Minibinder variants against a plasmid stabilization system protein

The target was a plasmid stabilization system protein from Cyanobacteriota.

Target sequence: MSNICRFTVTASRDIEAIIDYIADNSSFNAAESLLSKINNKCERLAKFPGMGRRRDELAPNLRSFPVNDYLIFYRSIEEGVEILRVVSGYQDLEGLFLGQDED

Starting binder sequence: MRLLKKKAKRIKRELRKIAGDGPVFIKLGRPPSITEEEEKKNEELLKLYTVWIMFLGRLFKFPGSDYLSMSDEEAVETAKREAQ

All structures and outcomes here were predicted by computation, and none was measured in an experiment.

The first mutant was F25N/M54I. Phe25, on the binder's first strand, had rested against target Ile15 and Glu16, and Met54, on its second, against target Phe7 and Ser12. The predicted verdict was a severely impaired binder, with no reliable placement on the target. Lost nonpolar packing was a likely cause, though the two edits could not be judged separately.

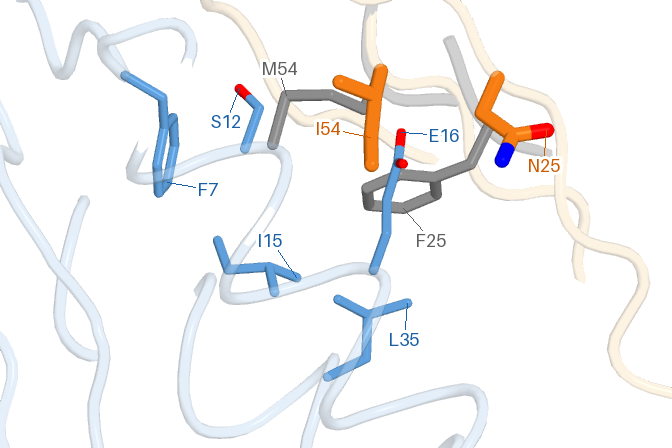
F25N/M54I near target Phe7, Ser12, Ile15 and Glu16, with old side chains in gray, new ones in orange and target residues in blue. Dashes in these pictures mark polar contacts in a single prediction; the text counts only contacts that most of the models share.

G57Y changed a binder loop glycine that had formed a backbone-to-backbone hydrogen bond with target Phe7. The edit was computed to be highly detrimental relative to the starting design, and the binding mode became uncertain. Glycine takes little room and allows unusual backbone angles, and either property may have let the loop reach the target's strand.

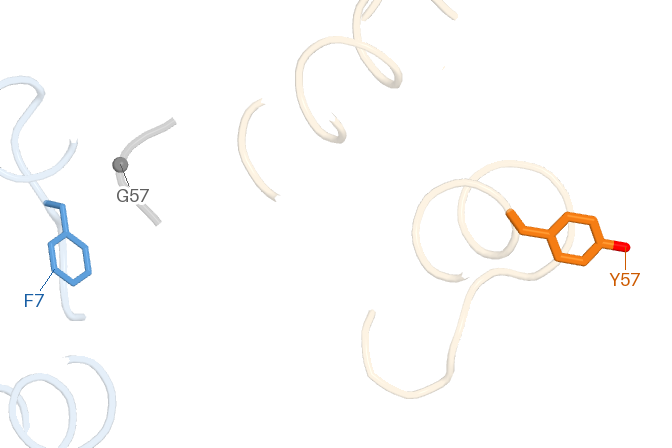
G57Y laid onto the earlier design's pose, beside target Phe7.

In T50K/L59I, the binder's second-strand Thr50 had only grazed target Glu32, while its third-strand Leu59 had packed against target Phe7, Leu35 and Asn39. Set against the starting design, still the current lead, this was a weaker predicted binder. Lys50 grazed the same glutamate, but Ile59 kept only target Phe7. That suggested a problem of shape at binder position 59, since isoleucine is as nonpolar as leucine but branches closer to the backbone.

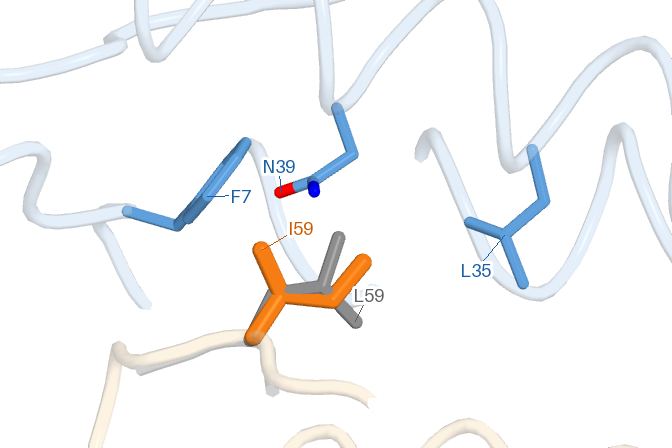
L59I with target Phe7, Leu35 and Asn39.

K27V/R58F replaced two positively charged binder residues. Lys27, on the first strand, had touched target Ile19 and Leu35 and formed a salt bridge with target Asp20; Arg58, on the third, had lain against target Ile4. Once these edits were made, the predicted interaction was strengthened, and the mutant became the current lead. Val27 met target Glu32 and Leu35, and Phe58 stayed on target Ile4. Nonpolar side chains may have suited these largely nonpolar neighbors enough to outweigh the lost salt bridge, but neither edit was tested alone.

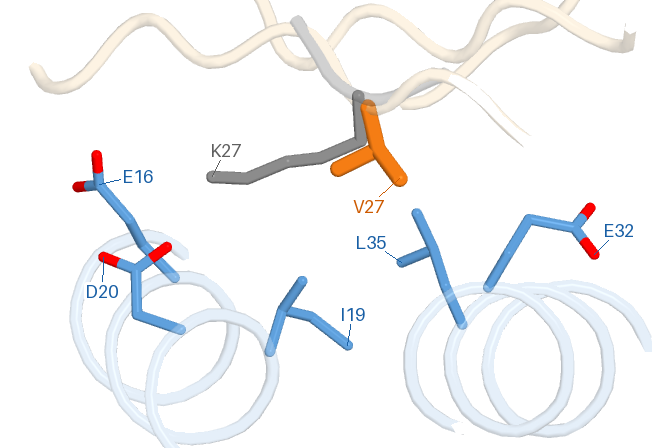
K27V among target Ile19, Asp20, Glu32 and Leu35.

G22Q/E82R altered the binder's loop residue Gly22 and its fifth-helix Glu82, neither of which had consistently touched the target. The interface was predicted to bind better, and both edits were carried into the current lead. Gln22 now reached target Val9, while Arg82 still made no lasting contact. The added packing was the more direct explanation, although an effect of the charge reversal could not be excluded.

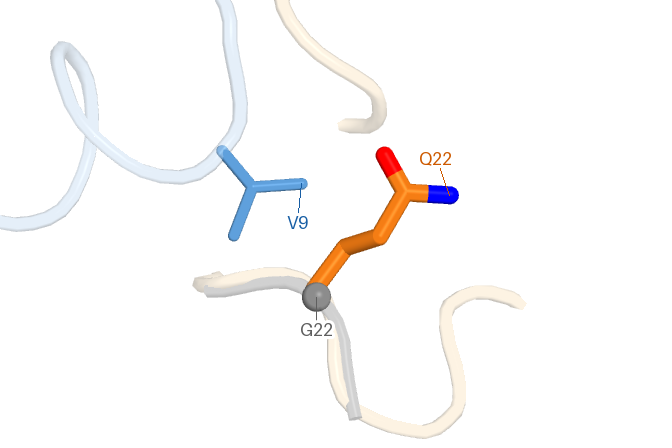
G22Q beside target Val9.

L59N put a polar amide where the binder's leucine had met target Phe7, Leu35 and Asn39. The modelled verdict was a greatly impaired binder compared with the current lead. Asn59 only brushed target Asn39, and the binder shifted. Its Arg16 formed a salt bridge with target Glu16 but approached the like-charged target Arg13, and its Asp21 replaced Gln22 on target Val9. Binder Pro23 and Val27 lost target Arg13 and Glu32, respectively. As with isoleucine, leucine's fit to this mostly nonpolar patch was apparently not reproduced.

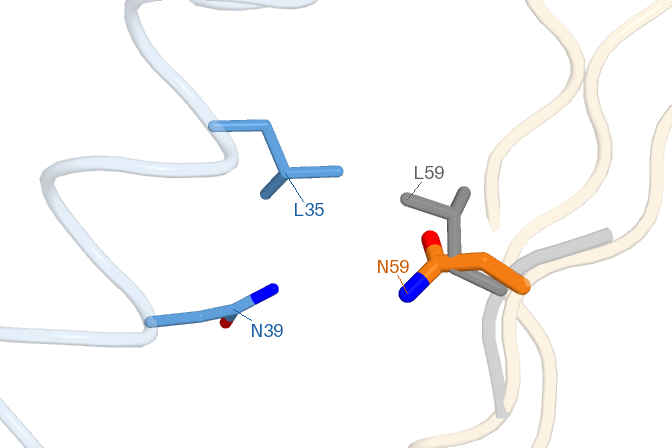
L59N near target Leu35 and Asn39, with the old binder laid onto the new pose.

W52I replaced the binder's second-strand tryptophan, which had hydrogen-bonded to target Glu32 and lain across that residue and target Leu35, Ser36 and Asn39. The prediction judged it strongly detrimental against the current lead, and no dependable complex emerged. Isoleucine offers neither the broad indole ring nor its hydrogen-bond donor, so nonpolar character alone was probably insufficient on this helix.

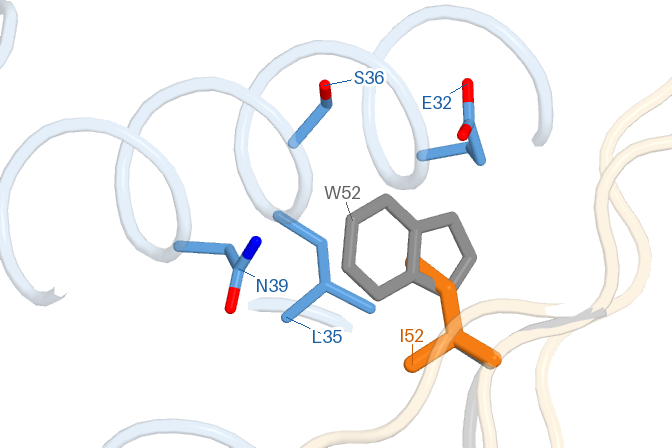
W52I laid onto the earlier design's pose, with target Glu32, Leu35, Ser36 and Asn39.

V27H exchanged the binder valine that had sat against target Glu32 and Leu35. Set against the current lead, the mutant was expected to bind more weakly. His27 kept target Leu35 but traded Glu32 for Ile19, much like the original lysine's packing. A compact nonpolar side chain seemed to fit here better than a longer, more polar one.

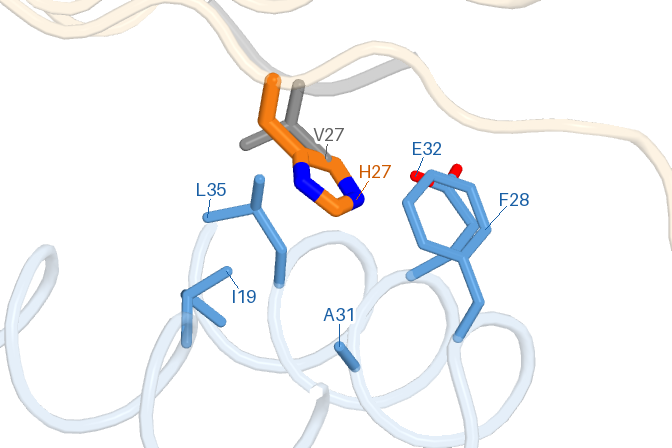
V27H among target Ile19, Phe28, Ala31, Glu32 and Leu35.

F25R placed a charge where the binder's phenyl ring had covered target Ile15 and Glu16. With this edit, the computed interaction was weaker than in the current lead. Arg25 still packed against target Glu16 and made salt bridges to it and to target Asp20, but left target Ile15. Binder Met54 picked up that isoleucine and lost target Phe7. The new charge pairs apparently did not repay the disturbed nonpolar packing.

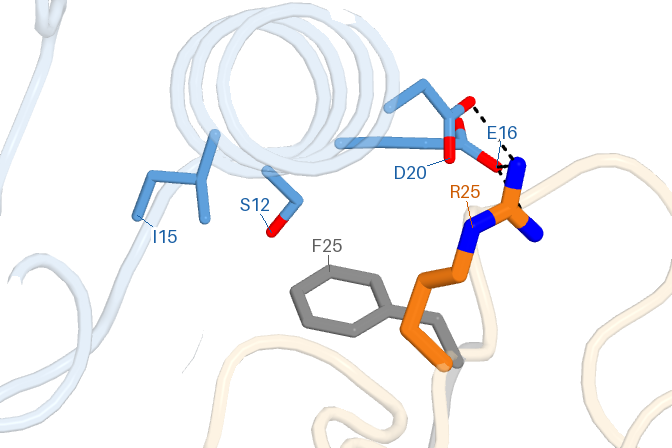
F25R with target Ser12, Ile15, Glu16 and Asp20.

P23D/W52K changed the binder's loop Pro23, which had touched target Ser12 and Arg13, and its Trp52, which had spanned target Glu32, Leu35, Ser36 and Asn39. This interface was predicted to bind far worse than the current lead's, and the binder could not be placed with confidence. Although each new charge was opposite to that of a former target partner, this seemed a poor substitute for ring packing. Judging by W52I, losing the tryptophan could have been enough.

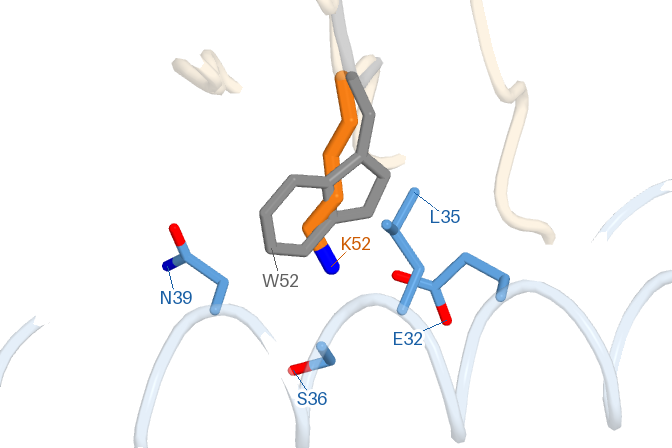
W52K laid onto the earlier design's pose, with target Glu32, Leu35, Ser36 and Asn39.

F25S/T50K replaced the binder's ring on target Ile15 and Glu16, along with its threonine at the edge of target Glu32. The predicted verdict was a much poorer binder than the current lead, without a trustworthy pose. T50K had been compatible with a defined complex earlier, so suspicion fell mainly on the small polar serine, in line with the mutant that carried Asn25.

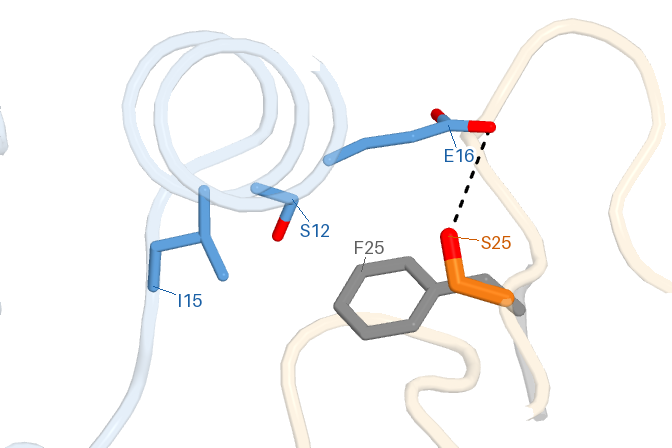
F25S with target Ser12, Ile15 and Glu16.

M54Q swapped the binder methionine lying on target Phe7 and Ser12 for a polar residue of similar length. The edit was computed to be detrimental relative to the current lead. Gln54 stayed on target Ser12 and hydrogen-bonded to it but lost target Phe7, while binder Phe25 gained target Leu35. The hydrogen bond probably did not offset the lost contact with the aromatic ring and the cost of taking an amide out of water.

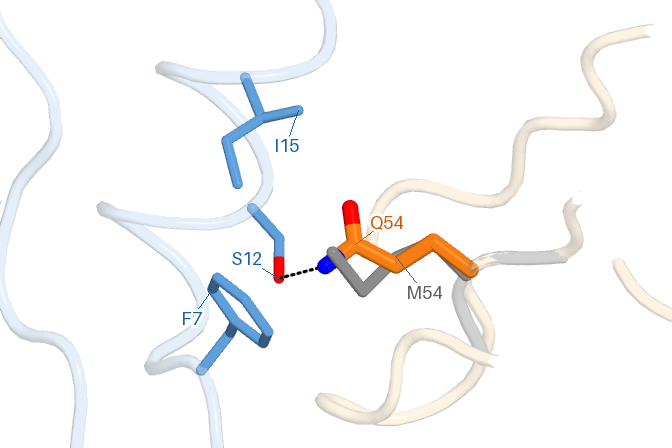
M54Q with target Phe7, Ser12 and Ile15.

R30Y/M54Y introduced tyrosines at the binder's loop Arg30, which had skimmed target Asn29, and its Met54, the partner of target Phe7 and Ser12. Beside the current lead, this was a far weaker binder in the prediction. Yet Tyr30 settled against target Asn29 and Tyr54 kept both of methionine's partners, so the contacts did not explain the drop or show which edit caused it.

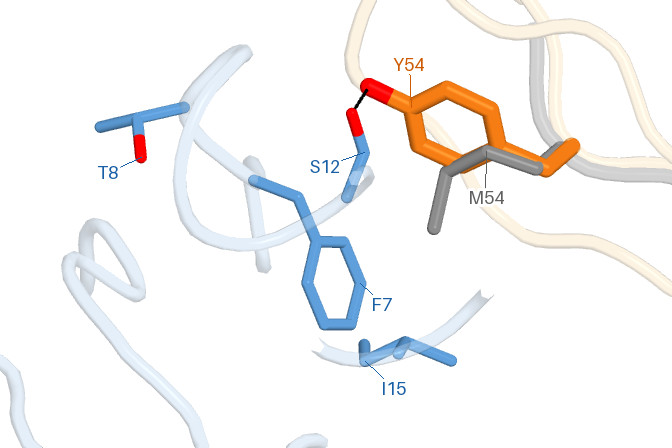
M54Y with target Phe7, Thr8, Ser12 and Ile15.

T50N/G57F altered binder Thr50, in slight contact with target Glu32, and binder Gly57, backbone-bonded to target Phe7. Once both edits were made, the modelled interaction fell far below the current lead's, and no convincing bound arrangement remained. The resemblance to G57Y suggested that this loop position could not accommodate an aromatic side chain, though Asn50 may have contributed.

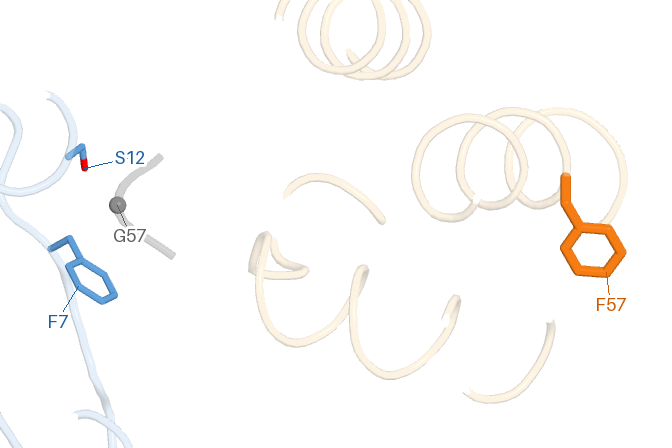
G57F laid onto the earlier design's pose, near target Phe7 and Ser12.

L28F enlarged the binder's first-strand Leu28, which had leaned on the target's own Phe28. For this mutant the interface was predicted to bind better, and it became the current lead. The binder's new phenylalanine made only glancing contact with target Phe28 and Glu32. The gain belonged to this single edit, but the contacts did not account for it.

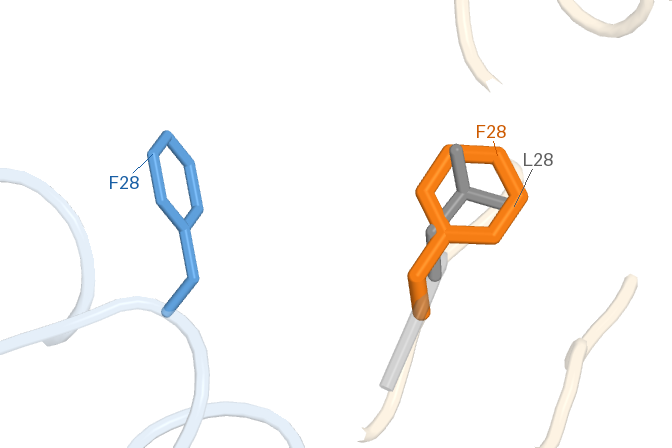
The binder's L28F edit beside target Phe28.

G29R/R30N changed adjacent binder residues. Gly29, on the first strand, had lightly touched target Asn29 and Glu32, and Arg30 had a backbone hydrogen bond to target Asn29 in the current lead. The computed verdict was a severely impaired binder. Asn30 kept that bond, while Arg29 hydrogen-bonded to the backbone of target Asn29 and both packed and formed a salt bridge with target Glu32. These added contacts left the loss unexplained; the binder's backbone may have needed glycine there.

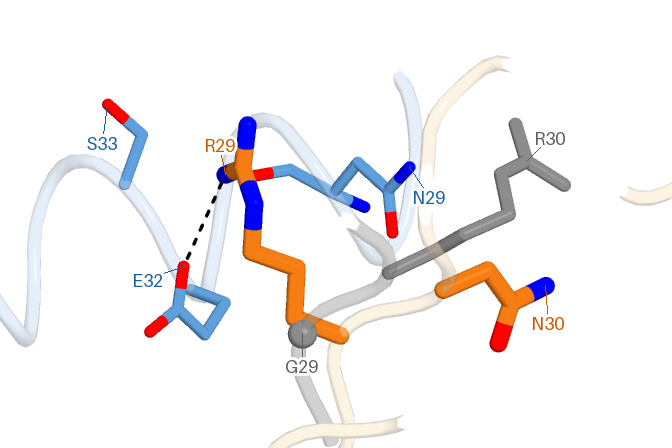
G29R/R30N with target Asn29, Glu32 and Ser33.

P23Y/F28H replaced binder Pro23, which had rested on target Ser12 and Arg13, and binder Phe28, which had grazed target Phe28 and Glu32. The pair was predicted to be highly detrimental against the current lead. Tyr23 kept proline's partners and added packing and a hydrogen bond with target Glu16, while His28 grazed only target Phe28. However, binder Asp21 lost its backbone hydrogen bond to target Arg13, binder Gln22 left target Val9, and binder Val27 traded target Glu32 for Ile19. Removing proline may have unsettled the loop, though histidine could have shared the blame.

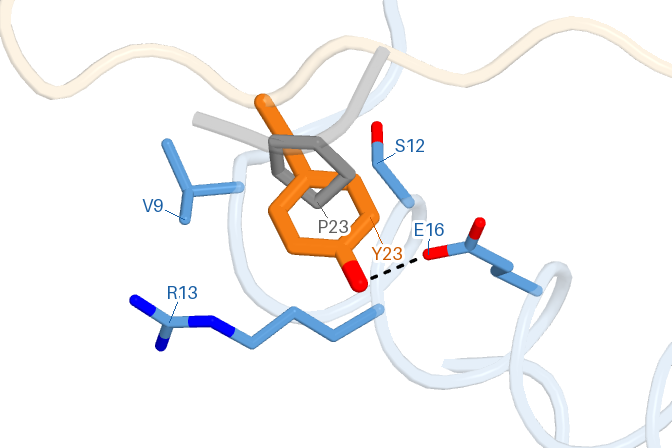
P23Y with target Val9, Ser12, Arg13 and Glu16.

The best design overall carried G22Q/K27V/L28F/R58F/E82R. It ranked far above the starting design in the predictions, and its interface was modelled with confidence.

Final binder sequence: MRLLKKKAKRIKRELRKIAGDQPVFIVFGRPPSITEEEEKKNEELLKLYTVWIMFLGFLFKFPGSDYLSMSDEEAVETAKRRAQ

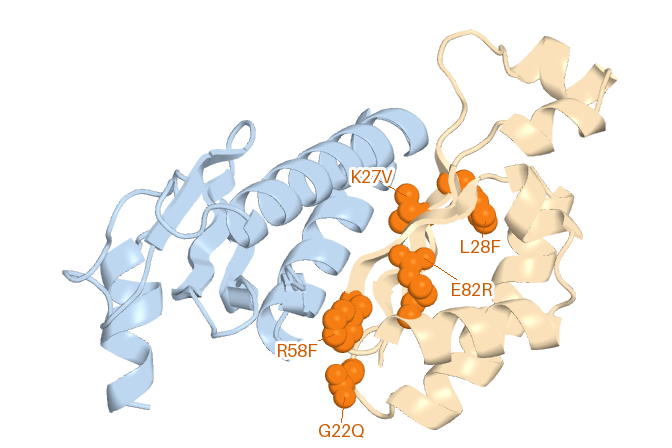
The whole final complex, with the target in pale blue, the binder in pale orange and side chains that differ from the start as orange spheres.

Taken together, the predictions favored a largely nonpolar face on the binder's strands, with a particular shape at each position. Binder position 52 called for tryptophan along the target helix from Glu32 to Asn39, and position 59 for leucine against target Phe7 and Leu35. Phenylalanine was preferred at 25, over target Ile15, flexible methionine at 54, against target Phe7, and compact valine at 27. Phenylalanine outranked leucine at binder position 28, whereas the binder's Gln22, Phe58 and Arg82 were supported only as members of pairs.

Around that face, the predictions favored keeping binder Gly57, with its backbone bond to target Phe7, and, less certainly, binder Pro23, Gly29 and Arg30. They argued against aromatic residues at binder position 57, against shrinking Trp52, and against polar or charged replacements at 25, 27, 54 and 59, even where these offered a new hydrogen bond or salt bridge.